Engineer: The target is tRNA 2-thiouridine synthesizing protein A from Hyphomicrobiales, and the binder is a nanobody of 114 residues. Both are numbered sequentially along the chains shown.

Target: MTTTILDLSGLKCPLPALKTRKALGGIAPGDRLEVRCTDPLALIDIPHLVNEMGYRLENTGRDGERSVFLIEKPADPA

Starting nanobody: QVQLVESGGGLVQAGGSLRLSCAASGSISSNAIRGWYRQAPGKQRELVAAIFSDGYILYADSVKGRFTLSRDNAKNTVYLQMNSLKPEDTAVYYCNVISYRLYWGQGTQVTVSS

The predicted pose of the binder on its target:
Amino acid sequence: MTTTILDLSGLKCPLPALKTRKALGGIAPGDRLEVRCTDPLALIDIPHLVNEMGYRLENTGRDGERSVFLIEKPADPA
Amino acid sequence: QVQLVESGGGLVQAGGSLRLSCAASGSISSNAIRGWYRQAPGKQRELVAAIFSDGYILYADSVKGRFTLSRDNAKNTVYLQMNSLKPEDTAVYYCNVISYRLYWGQGTQVTVSS
Repeated sequence: MTTTILDLSGLKCPLPALKTRKALGGIAPGDRLEVRCTDPLALIDIPHLVNEMGYRLENTGRDGERSVFLIEKPADPA
Repeated sequence: QVQLVESGGGLVQAGGSLRLSCAASGSISSNAIRGWYRQAPGKQRELVAAIFSDGYILYADSVKGRFTLSRDNAKNTVYLQMNSLKPEDTAVYYCNVISYRLYWGQGTQVTVSS
């Protein structure tokens, strides 16, 4: 299990969601992506994206001025 | 798994105040983010205020100094005190919880007349 950090600080809608979607497509099943954002709209966009893709939002938090989302790509379900 | 019930919306004159409440039922993670968002007709939904588990509160610039977000953990409720209301604050206000999933309330209308 590997966690990739994606720092999207300073980026504004729609870029955080677009870059998160691309990054999630590129990680292996069972791996995790930690996304860091400063855009207030990311508080809506990232959780919505995670749910839409069928991925799991494992944790939410804060690191200084950043919102932090820990996202897991499910292991192959079948 | 989590249900959110908003209350406190309505019609108010410019310069007036309203207090919105969002009661949550069900299990909420200790690191959940609670917040208020709003959407005016023909516009995108925008952040109003959000409170992180550590008590840090993020406000939209347009509401800083006028709105105050607070929480009562014993009642599992967050409140949005809205002072010095302006016509441009008119919108449907939605509370949410960002936990393992994103949960939304049904929305409550706030209308500020000039």

How does the starting design sit?

Analyst: In the model, all three CDRs and some framework residues meet the target. In CDR1, N31 hydrogen-bonds to the target's N59 and, through its own backbone, to T60, while I33 rests on T60. In CDR2, F52 covers G61, R62 and S67, D54 forms a salt bridge with R62, Y56 lies against R62, and L58 meets P40. In CDR3, I98 reaches L43 and P47, Y100 meets E58, and L102 touches P47 and H48. Framework residues L47, Y37 and W104 add contacts with P40 and I44.

Engineer: How far can the outcomes be trusted?

Analyst: Structures and outcomes alike are computed: a structure prediction model scores each interface, and that score, not a laboratory measurement, settles every comparison. Whether any of these designs really binds is unknown.

Engineer: The first round pairs N31L with I33Y in CDR1. What is at stake?

Analyst: N31 supplies the hydrogen bonds to target N59 and T60, and I33 a small greasy contact with T60. The pair is disfavored by the calculation, so the baseline stays. Neither new side chain can be placed with confidence. A likely factor is that leucine cannot replace the polar side chain of asparagine beside N59, though the round doesn't separate the two edits.

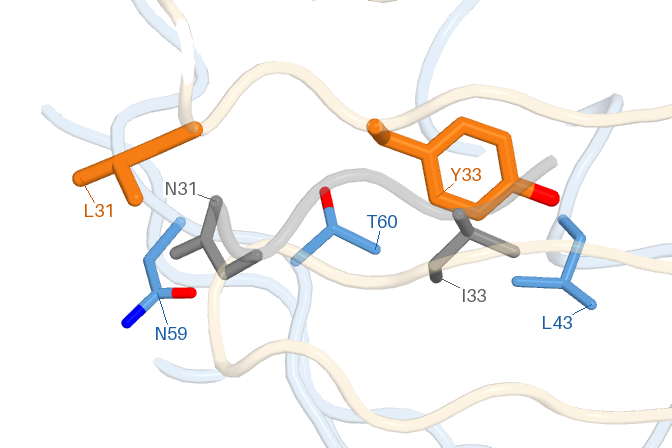
Close-up of N31L and I33Y, with the old side chains in gray, the new ones in orange and target residues L43, N59 and T60 in blue. Each close-up shows one of several predicted models, with close polar atoms joined by dashes; only those that persist from model to model count as bonds in the text.

Engineer: Next, I33V+Y56W: one side chain trimmed, another enlarged.

Analyst: I33 touches target T60, and Y56 in CDR2 lies against R62. This round scores far above the baseline, and V33 and W56 are carried forward. V33 keeps the T60 contact, while W56 covers R62 and extends to E65. I98 also picks up T60, although N31 loses its backbone bond there and F52 loses S67. The wider aromatic surface of tryptophan over R62 may help, but the gain belongs to the pair.

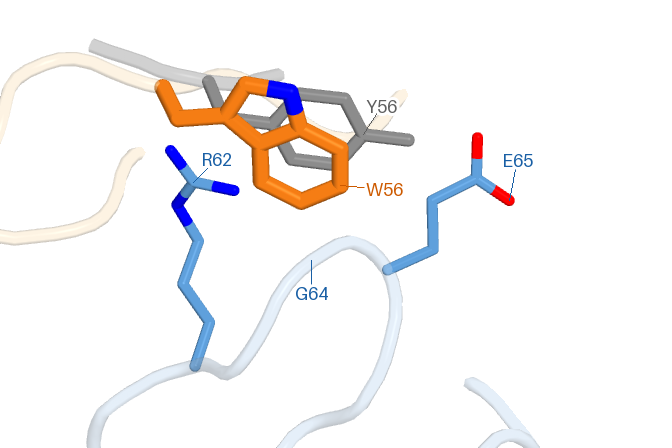
Close-up of Y56W beside target residues R62, G64 and E65.

Engineer: On that new baseline, L58K swaps a greasy CDR2 residue for a charged one. What does L58 do there?

Analyst: Very little: it only grazes target P40 and L43. The edit is predicted to stabilize the complex, a plain improvement, and K58 joins the baseline. Lysine now lies along P40, and its side chain hydrogen-bonds to the backbone of E65. A long, polar-tipped side chain probably suits this edge, where it can touch proline and still reach a polar partner.

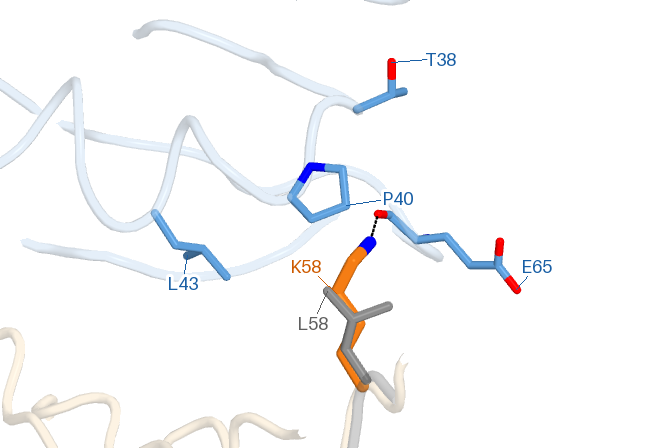
Close-up of L58K with target residues T38, P40, L43 and E65.

Engineer: The next round is V33L+L102M, two swaps among greasy residues. Does the surface care?

Analyst: V33 sits on target T60, and L102 in CDR3 fills in against I44 and P47. In silico, the pair underperforms the baseline by a wide margin and is dropped. L33 turns up against L43 instead of T60, and M102 meets P47 and H48 but not I44. F52 also trades L43 for S67. Similar greasiness evidently doesn't guarantee the same fit, though which edit costs more is unresolved.

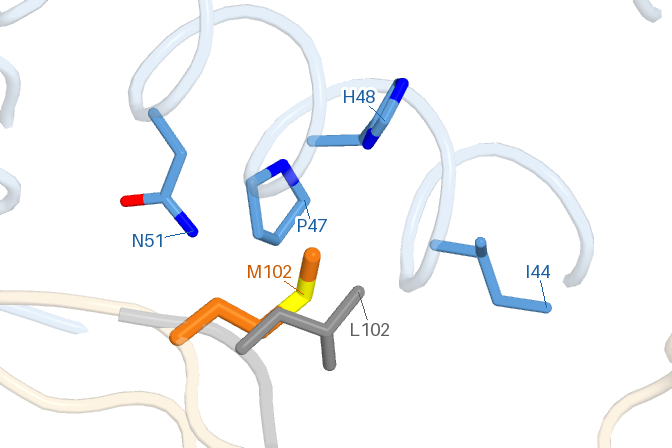
Close-up of L102M near target residues I44, P47, H48 and N51.

Engineer: W56Y+K58E comes next. One edit restores the starting tyrosine, and the other reverses a charge.

Analyst: W56 spans target R62 and E65, while K58 rests on P40 and hydrogen-bonds to the backbone of E65. Together the edits are computed to be strongly unfavorable, so W56 and K58 remain. Neither replacement settles into a reliable position. A glutamate near the target's own acidic E65 is a plausible source of repulsion, but the smaller aromatic at 56 could contribute too.

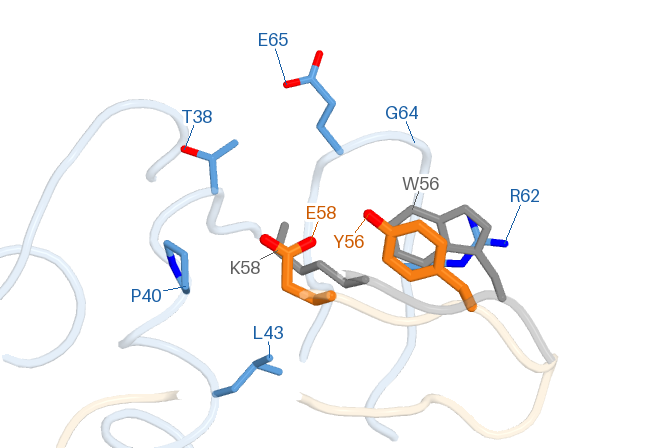
Close-up of W56Y and K58E with target residues T38, P40, L43, R62, G64 and E65.

Engineer: Now CDR3, with Y100W+L102V: a larger aromatic beside a shorter greasy residue.

Analyst: Y100 lies against the target's R56 and E58, and L102 against I44 and P47. The calculation puts this pair far below the baseline, which is unchanged. W100 merely brushes N51 and L57, and V102 keeps P47 but gives up I44. Valine may be too short to cover both residues. The tryptophan also loses its neighbor's former contacts, so the blame can't be assigned.

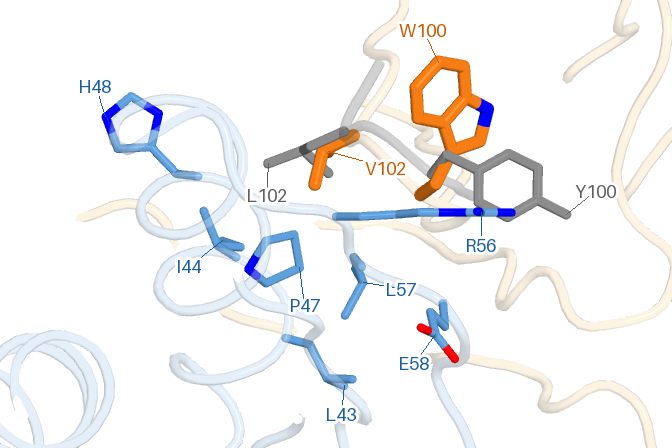
Close-up of Y100W and L102V around target residues L43, I44, P47, H48, R56, L57 and E58.

Engineer: N31Q+F52L: a longer amide in CDR1, and an aromatic ring removed from CDR2.

Analyst: N31 hydrogen-bonds to target N59, and F52 covers L43, G61 and R62. The combination is predicted to destabilize the complex severely, and both original residues stay. Neither Q31 nor L52 has a dependable placement. Leucine lacks the flat aromatic face that phenylalanine offers R62, which may matter, but the glutamine change is tangled up in the same result.

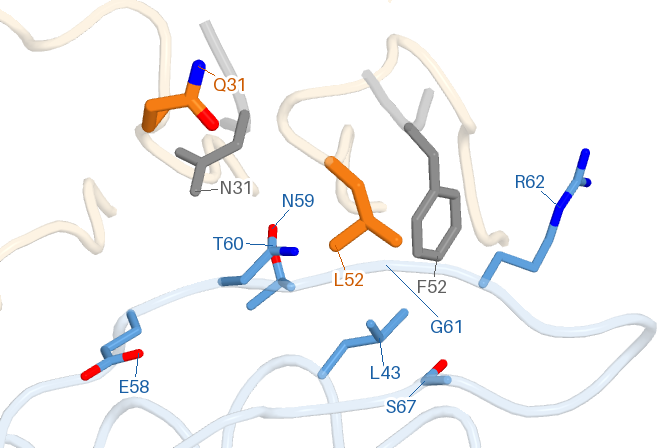
Close-up of N31Q and F52L with target residues L43, E58, N59, T60, G61, R62 and S67.

Engineer: Y100N stands alone. Does losing the ring matter?

Analyst: The ring is in contact with target R56 and E58. Even so, the edit scores level with the baseline, and Y100 is kept. N100 just skims L57. The tyrosine's contacts therefore seem to contribute little to the computed result.

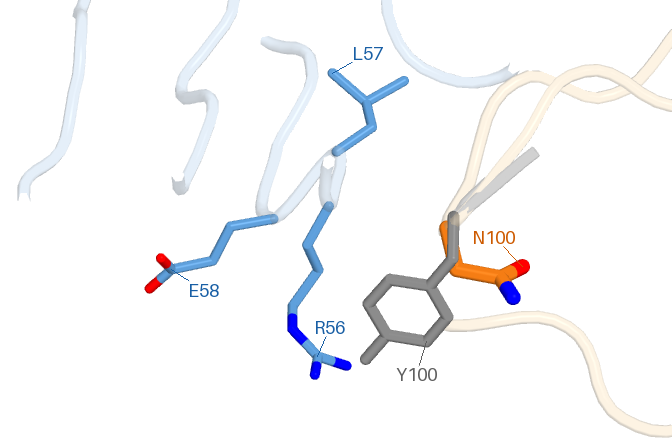
Close-up of Y100N near target residues R56, L57 and E58.

Engineer: Next is I98M, another single edit. Methionine is greasy too, but unbranched and more flexible.

Analyst: I98 is in the middle of the CDR3 contact, touching target L43, P47 and T60. Methionine is strongly disfavored by the calculation, and I98 stays. M98 still reaches P47 and T60 but no longer L43. The compact, branched shape of isoleucine probably fills this spot better.

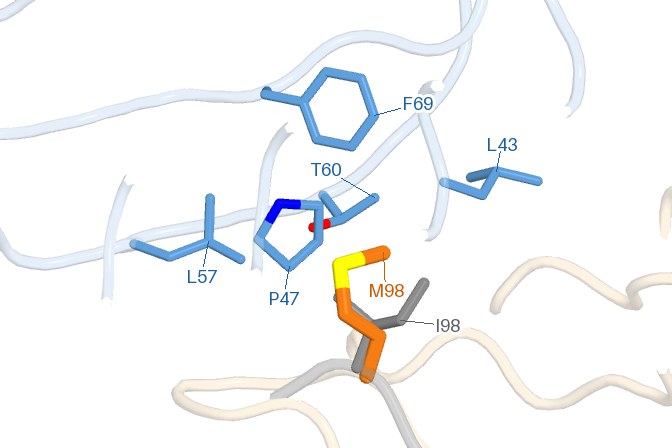
Close-up of I98M with target residues L43, P47, L57, T60 and F69.

Engineer: F52L+W56D removes two aromatics from CDR2 and puts an acid near R62. Could charge make up for lost surface?

Analyst: F52 covers target L43, G61 and R62, and W56 covers R62 and E65. This round falls far short of the baseline in silico, so both aromatics stay. Neither L52 nor D56 is placed confidently, and no new salt bridge can be claimed. Losing two broad greasy surfaces at once is the likely problem, with no way to divide the cost.

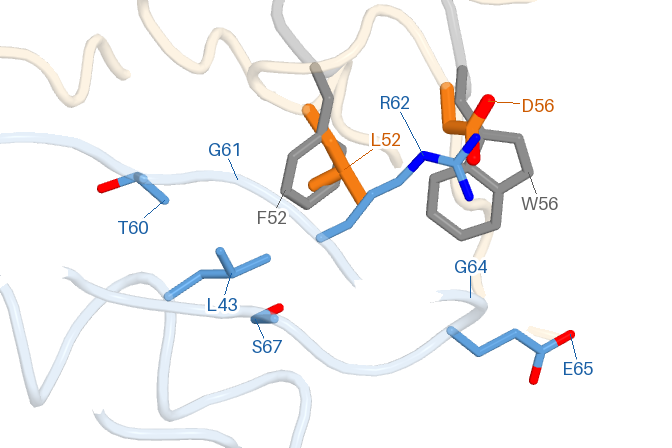
Close-up of F52L and W56D, the variant laid onto the earlier design's pose, with target residues L43, T60, G61, R62, G64, E65 and S67.

Engineer: L102Y then tests a larger side chain, on its own, at the end of CDR3.

Analyst: L102 touches target I44 and P47. Tyrosine is computed to be highly unfavorable, and leucine remains. Yet Y102 meets P47, H48 and N51, and framework L47 gains L43. More neighbors don't mean a better score here. What goes missing is I44, where a bulky ring with a polar end may fit poorly.

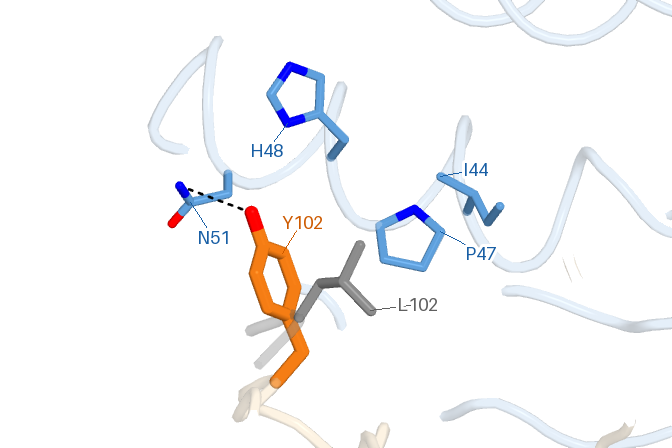
Close-up of L102Y beside target residues I44, P47, H48 and N51.

Engineer: If the polar end is the trouble, L102F should tell. It has the ring without the hydroxyl.

Analyst: The starting point is the same, L102 against target I44 and P47. Phenylalanine also scores far below the baseline, so L102 holds its place. F102 keeps P47 and loses I44, although the binder's R45 now touches I44. Removing the hydroxyl is no rescue, which points to the size and shape of the ring.

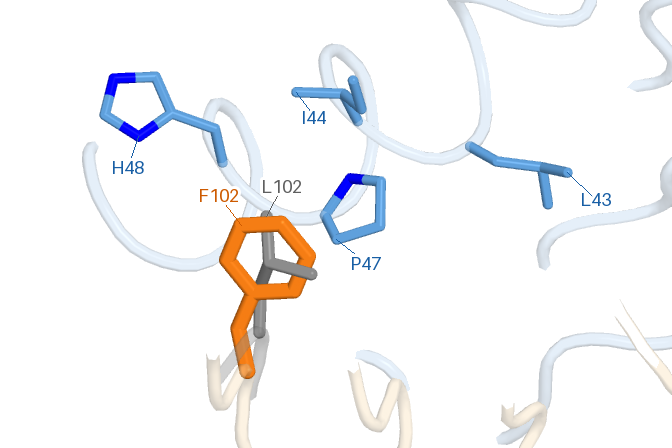
Close-up of L102F with target residues L43, I44, P47 and H48.

Engineer: The same aromatic question applies to I98F.

Analyst: I98 bridges target L43, P47 and T60. The swap is predicted to destabilize the complex by a large margin, and the baseline keeps I98. F98 has no trustworthy position. A flat ring is probably too bulky for a place that a compact isoleucine occupies.

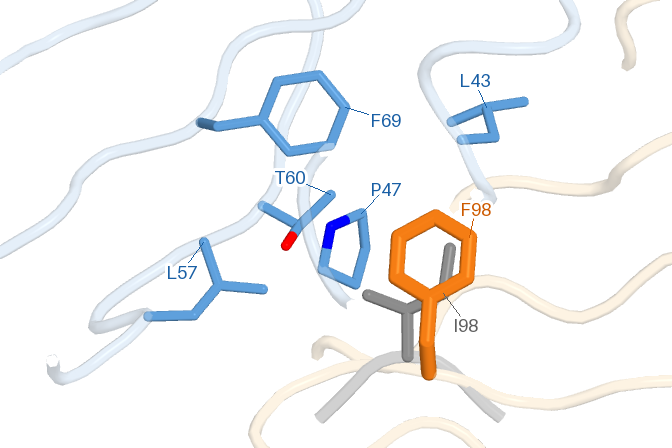
Close-up of I98F near target residues L43, P47, L57, T60 and F69.

Engineer: Back to position 100 with Y100G, which leaves no side chain at all.

Analyst: Y100 lies against target R56 and E58. Glycine outperforms it in silico, a plain gain, and G100 enters the baseline. It does no more than graze L57. Since the tyrosine's contacts vanish while the score rises, they are apparently dispensable; the small size of glycine may relieve crowding, but the contacts don't prove that.

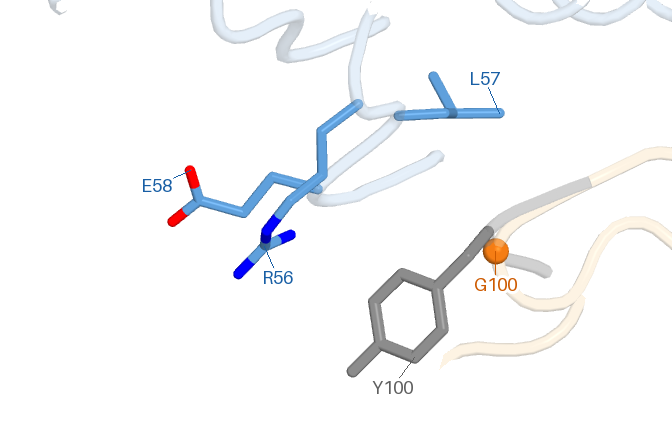
Close-up of Y100G with target residues R56, L57 and E58.

Engineer: With G100 in place, D54F replaces an acid in CDR2 with an aromatic.

Analyst: D54 forms a salt bridge with target R62. The calculation strongly disfavors losing it, and D54 stays. F54 can't be located with confidence. Phenylalanine has no charge to pair with the arginine, the simplest explanation for the drop.

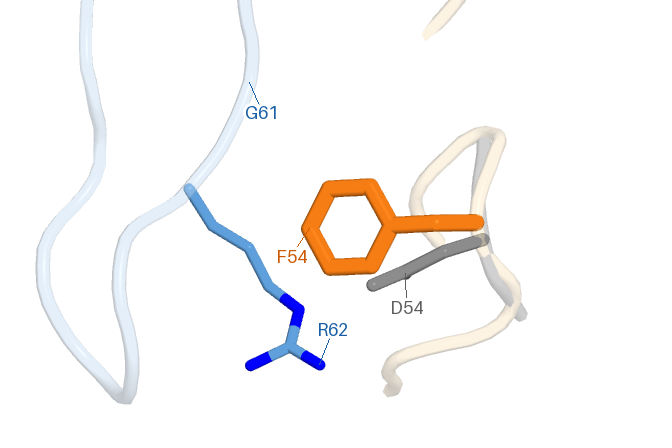
Close-up of D54F, the variant laid onto the earlier design's pose, with target residues G61 and R62.

Engineer: V33R+F52W brings a long cation to CDR1 and a bigger aromatic to CDR2.

Analyst: V33 rests on target T60, and F52 on L43, G61 and R62. The pair scores well under the baseline, a large loss, and neither edit is kept. On paper there are gains: the R33 side chain hydrogen-bonds to the backbone of L43, and W52 keeps all of phenylalanine's contacts and adds a side-chain hydrogen bond to the backbone of G61. But K58 loses its bond to E65, and I98 loses L43. Disturbing those neighbors may outweigh the additions.

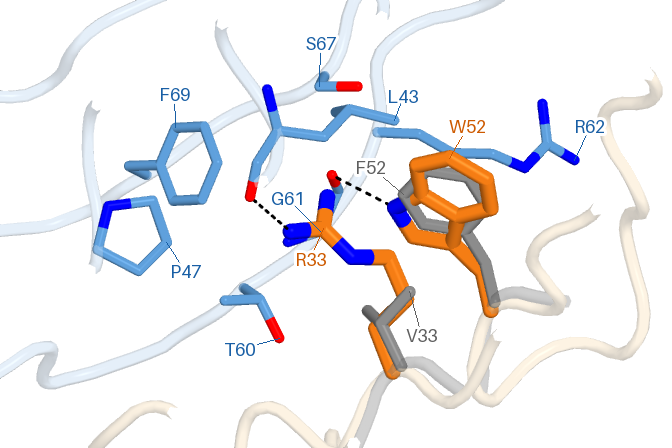
Close-up of V33R and F52W around target residues L43, P47, T60, G61, R62, S67 and F69.

Engineer: W56D+G100V retries aspartate near R62, this time with a small branched residue in CDR3.

Analyst: W56 covers target R62 and E65, and G100 hardly meets L57. Together the edits are computed to be very unfavorable, so the baseline stands. D56 does form a salt bridge with R62, but D54 loses its own, so the charge pairing moves rather than grows. V100 glances off R56 and L57. N31, I57 and K58 gain contacts, while L102 loses I44. The lost tryptophan surface may count as well.

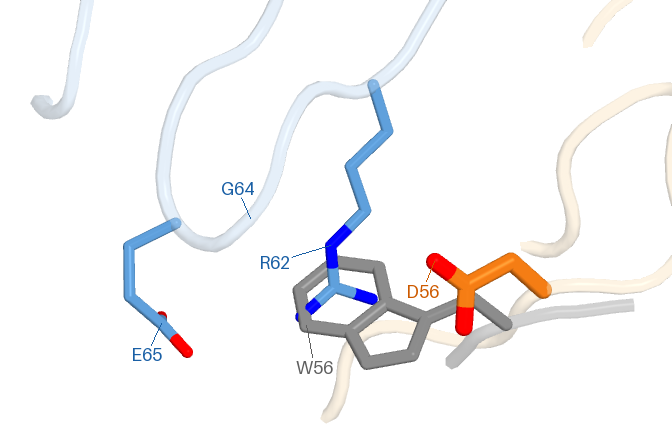
Close-up of W56D with target residues R62, G64 and E65.

Engineer: F52L+G100A: leucine again in CDR2, plus one extra methyl in CDR3.

Analyst: F52 lies over target L43, G61 and R62, while G100 only skims L57. This round is predicted to be much worse than the baseline, and both residues remain. Neither L52 nor A100 is placed reliably. Losing the aromatic ring is a reasonable suspect, but alanine isn't cleared.

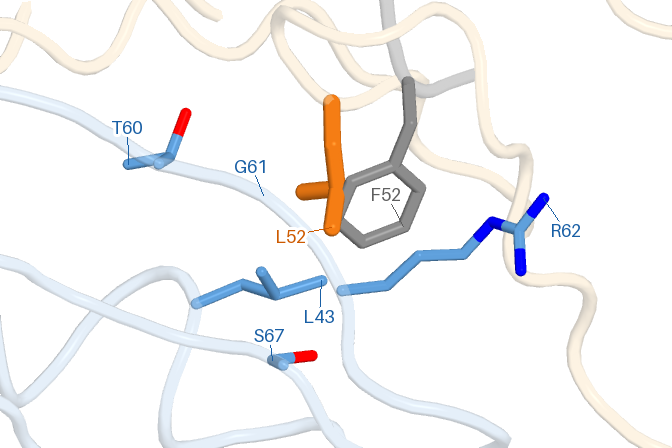
Close-up of F52L with target residues L43, T60, G61, R62 and S67.

Engineer: And I28L, at the start of CDR1?

Analyst: I28 has no steady contact with the target. The edit makes no real difference to the computed score, and the baseline keeps I28. L28 has no steady contact either, which fits a position away from the interface.

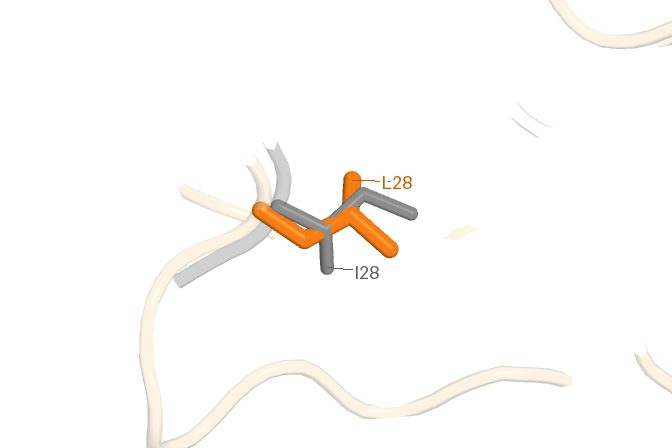
Close-up of I28L, where no target residue is close enough to be drawn.

Engineer: Which design is the overall best, then?

Analyst: The baseline after Y100G, which carries I33V, Y56W, L58K and Y100G. It scores far above the starting design, and its predicted interface is held with moderate confidence.

Final nanobody: QVQLVESGGGLVQAGGSLRLSCAASGSISSNAVRGWYRQAPGKQRELVAAIFSDGWIKYADSVKGRFTLSRDNAKNTVYLQMNSLKPEDTAVYYCNVISGRLYWGQGTQVTVSS

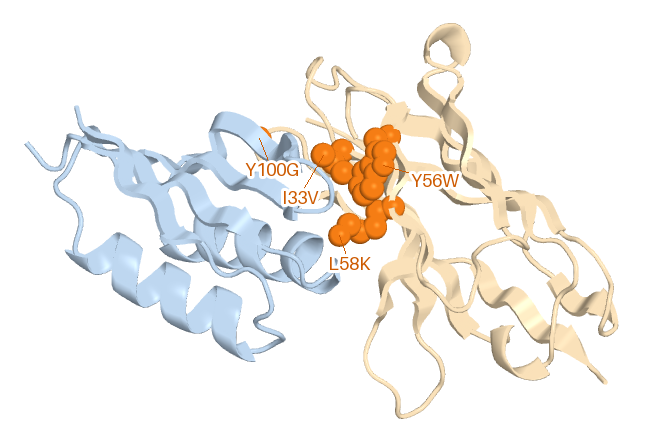
The whole final complex, with the target in pale blue, the binder in pale orange and the side chains that differ from the start as orange spheres.

Engineer: What does this target want from a binder?

Analyst: The predictions favor compact, greasy side chains in CDR3 against target L43, I44 and P47. At binder position 98, isoleucine beats methionine and phenylalanine, each tested alone. At 102, leucine is preferred: tyrosine and phenylalanine fail alone, methionine and valine fail in pairs, and all four lose I44.

Engineer: And around the target's R62?

Analyst: Keep the acid at D54, whose replacement by phenylalanine alone is costly. Aromatics at 52 and 56 look valuable, with phenylalanine and tryptophan the best found, but every edit there came with another, so that advice is less certain. Lysine at 58 is supported by a single edit; glutamate there failed only alongside W56Y.

Engineer: What about CDR1 and position 100?

Analyst: N31 is worth keeping for its bond to N59, though both its replacements were tested in pairs. A small valine at 33 suits T60, again on paired evidence. At 100, bulk isn't needed: asparagine matches tyrosine, and glycine improves on it. Above all, avoid judging an edit by the contacts it adds, because several rounds gain some and still score far worse.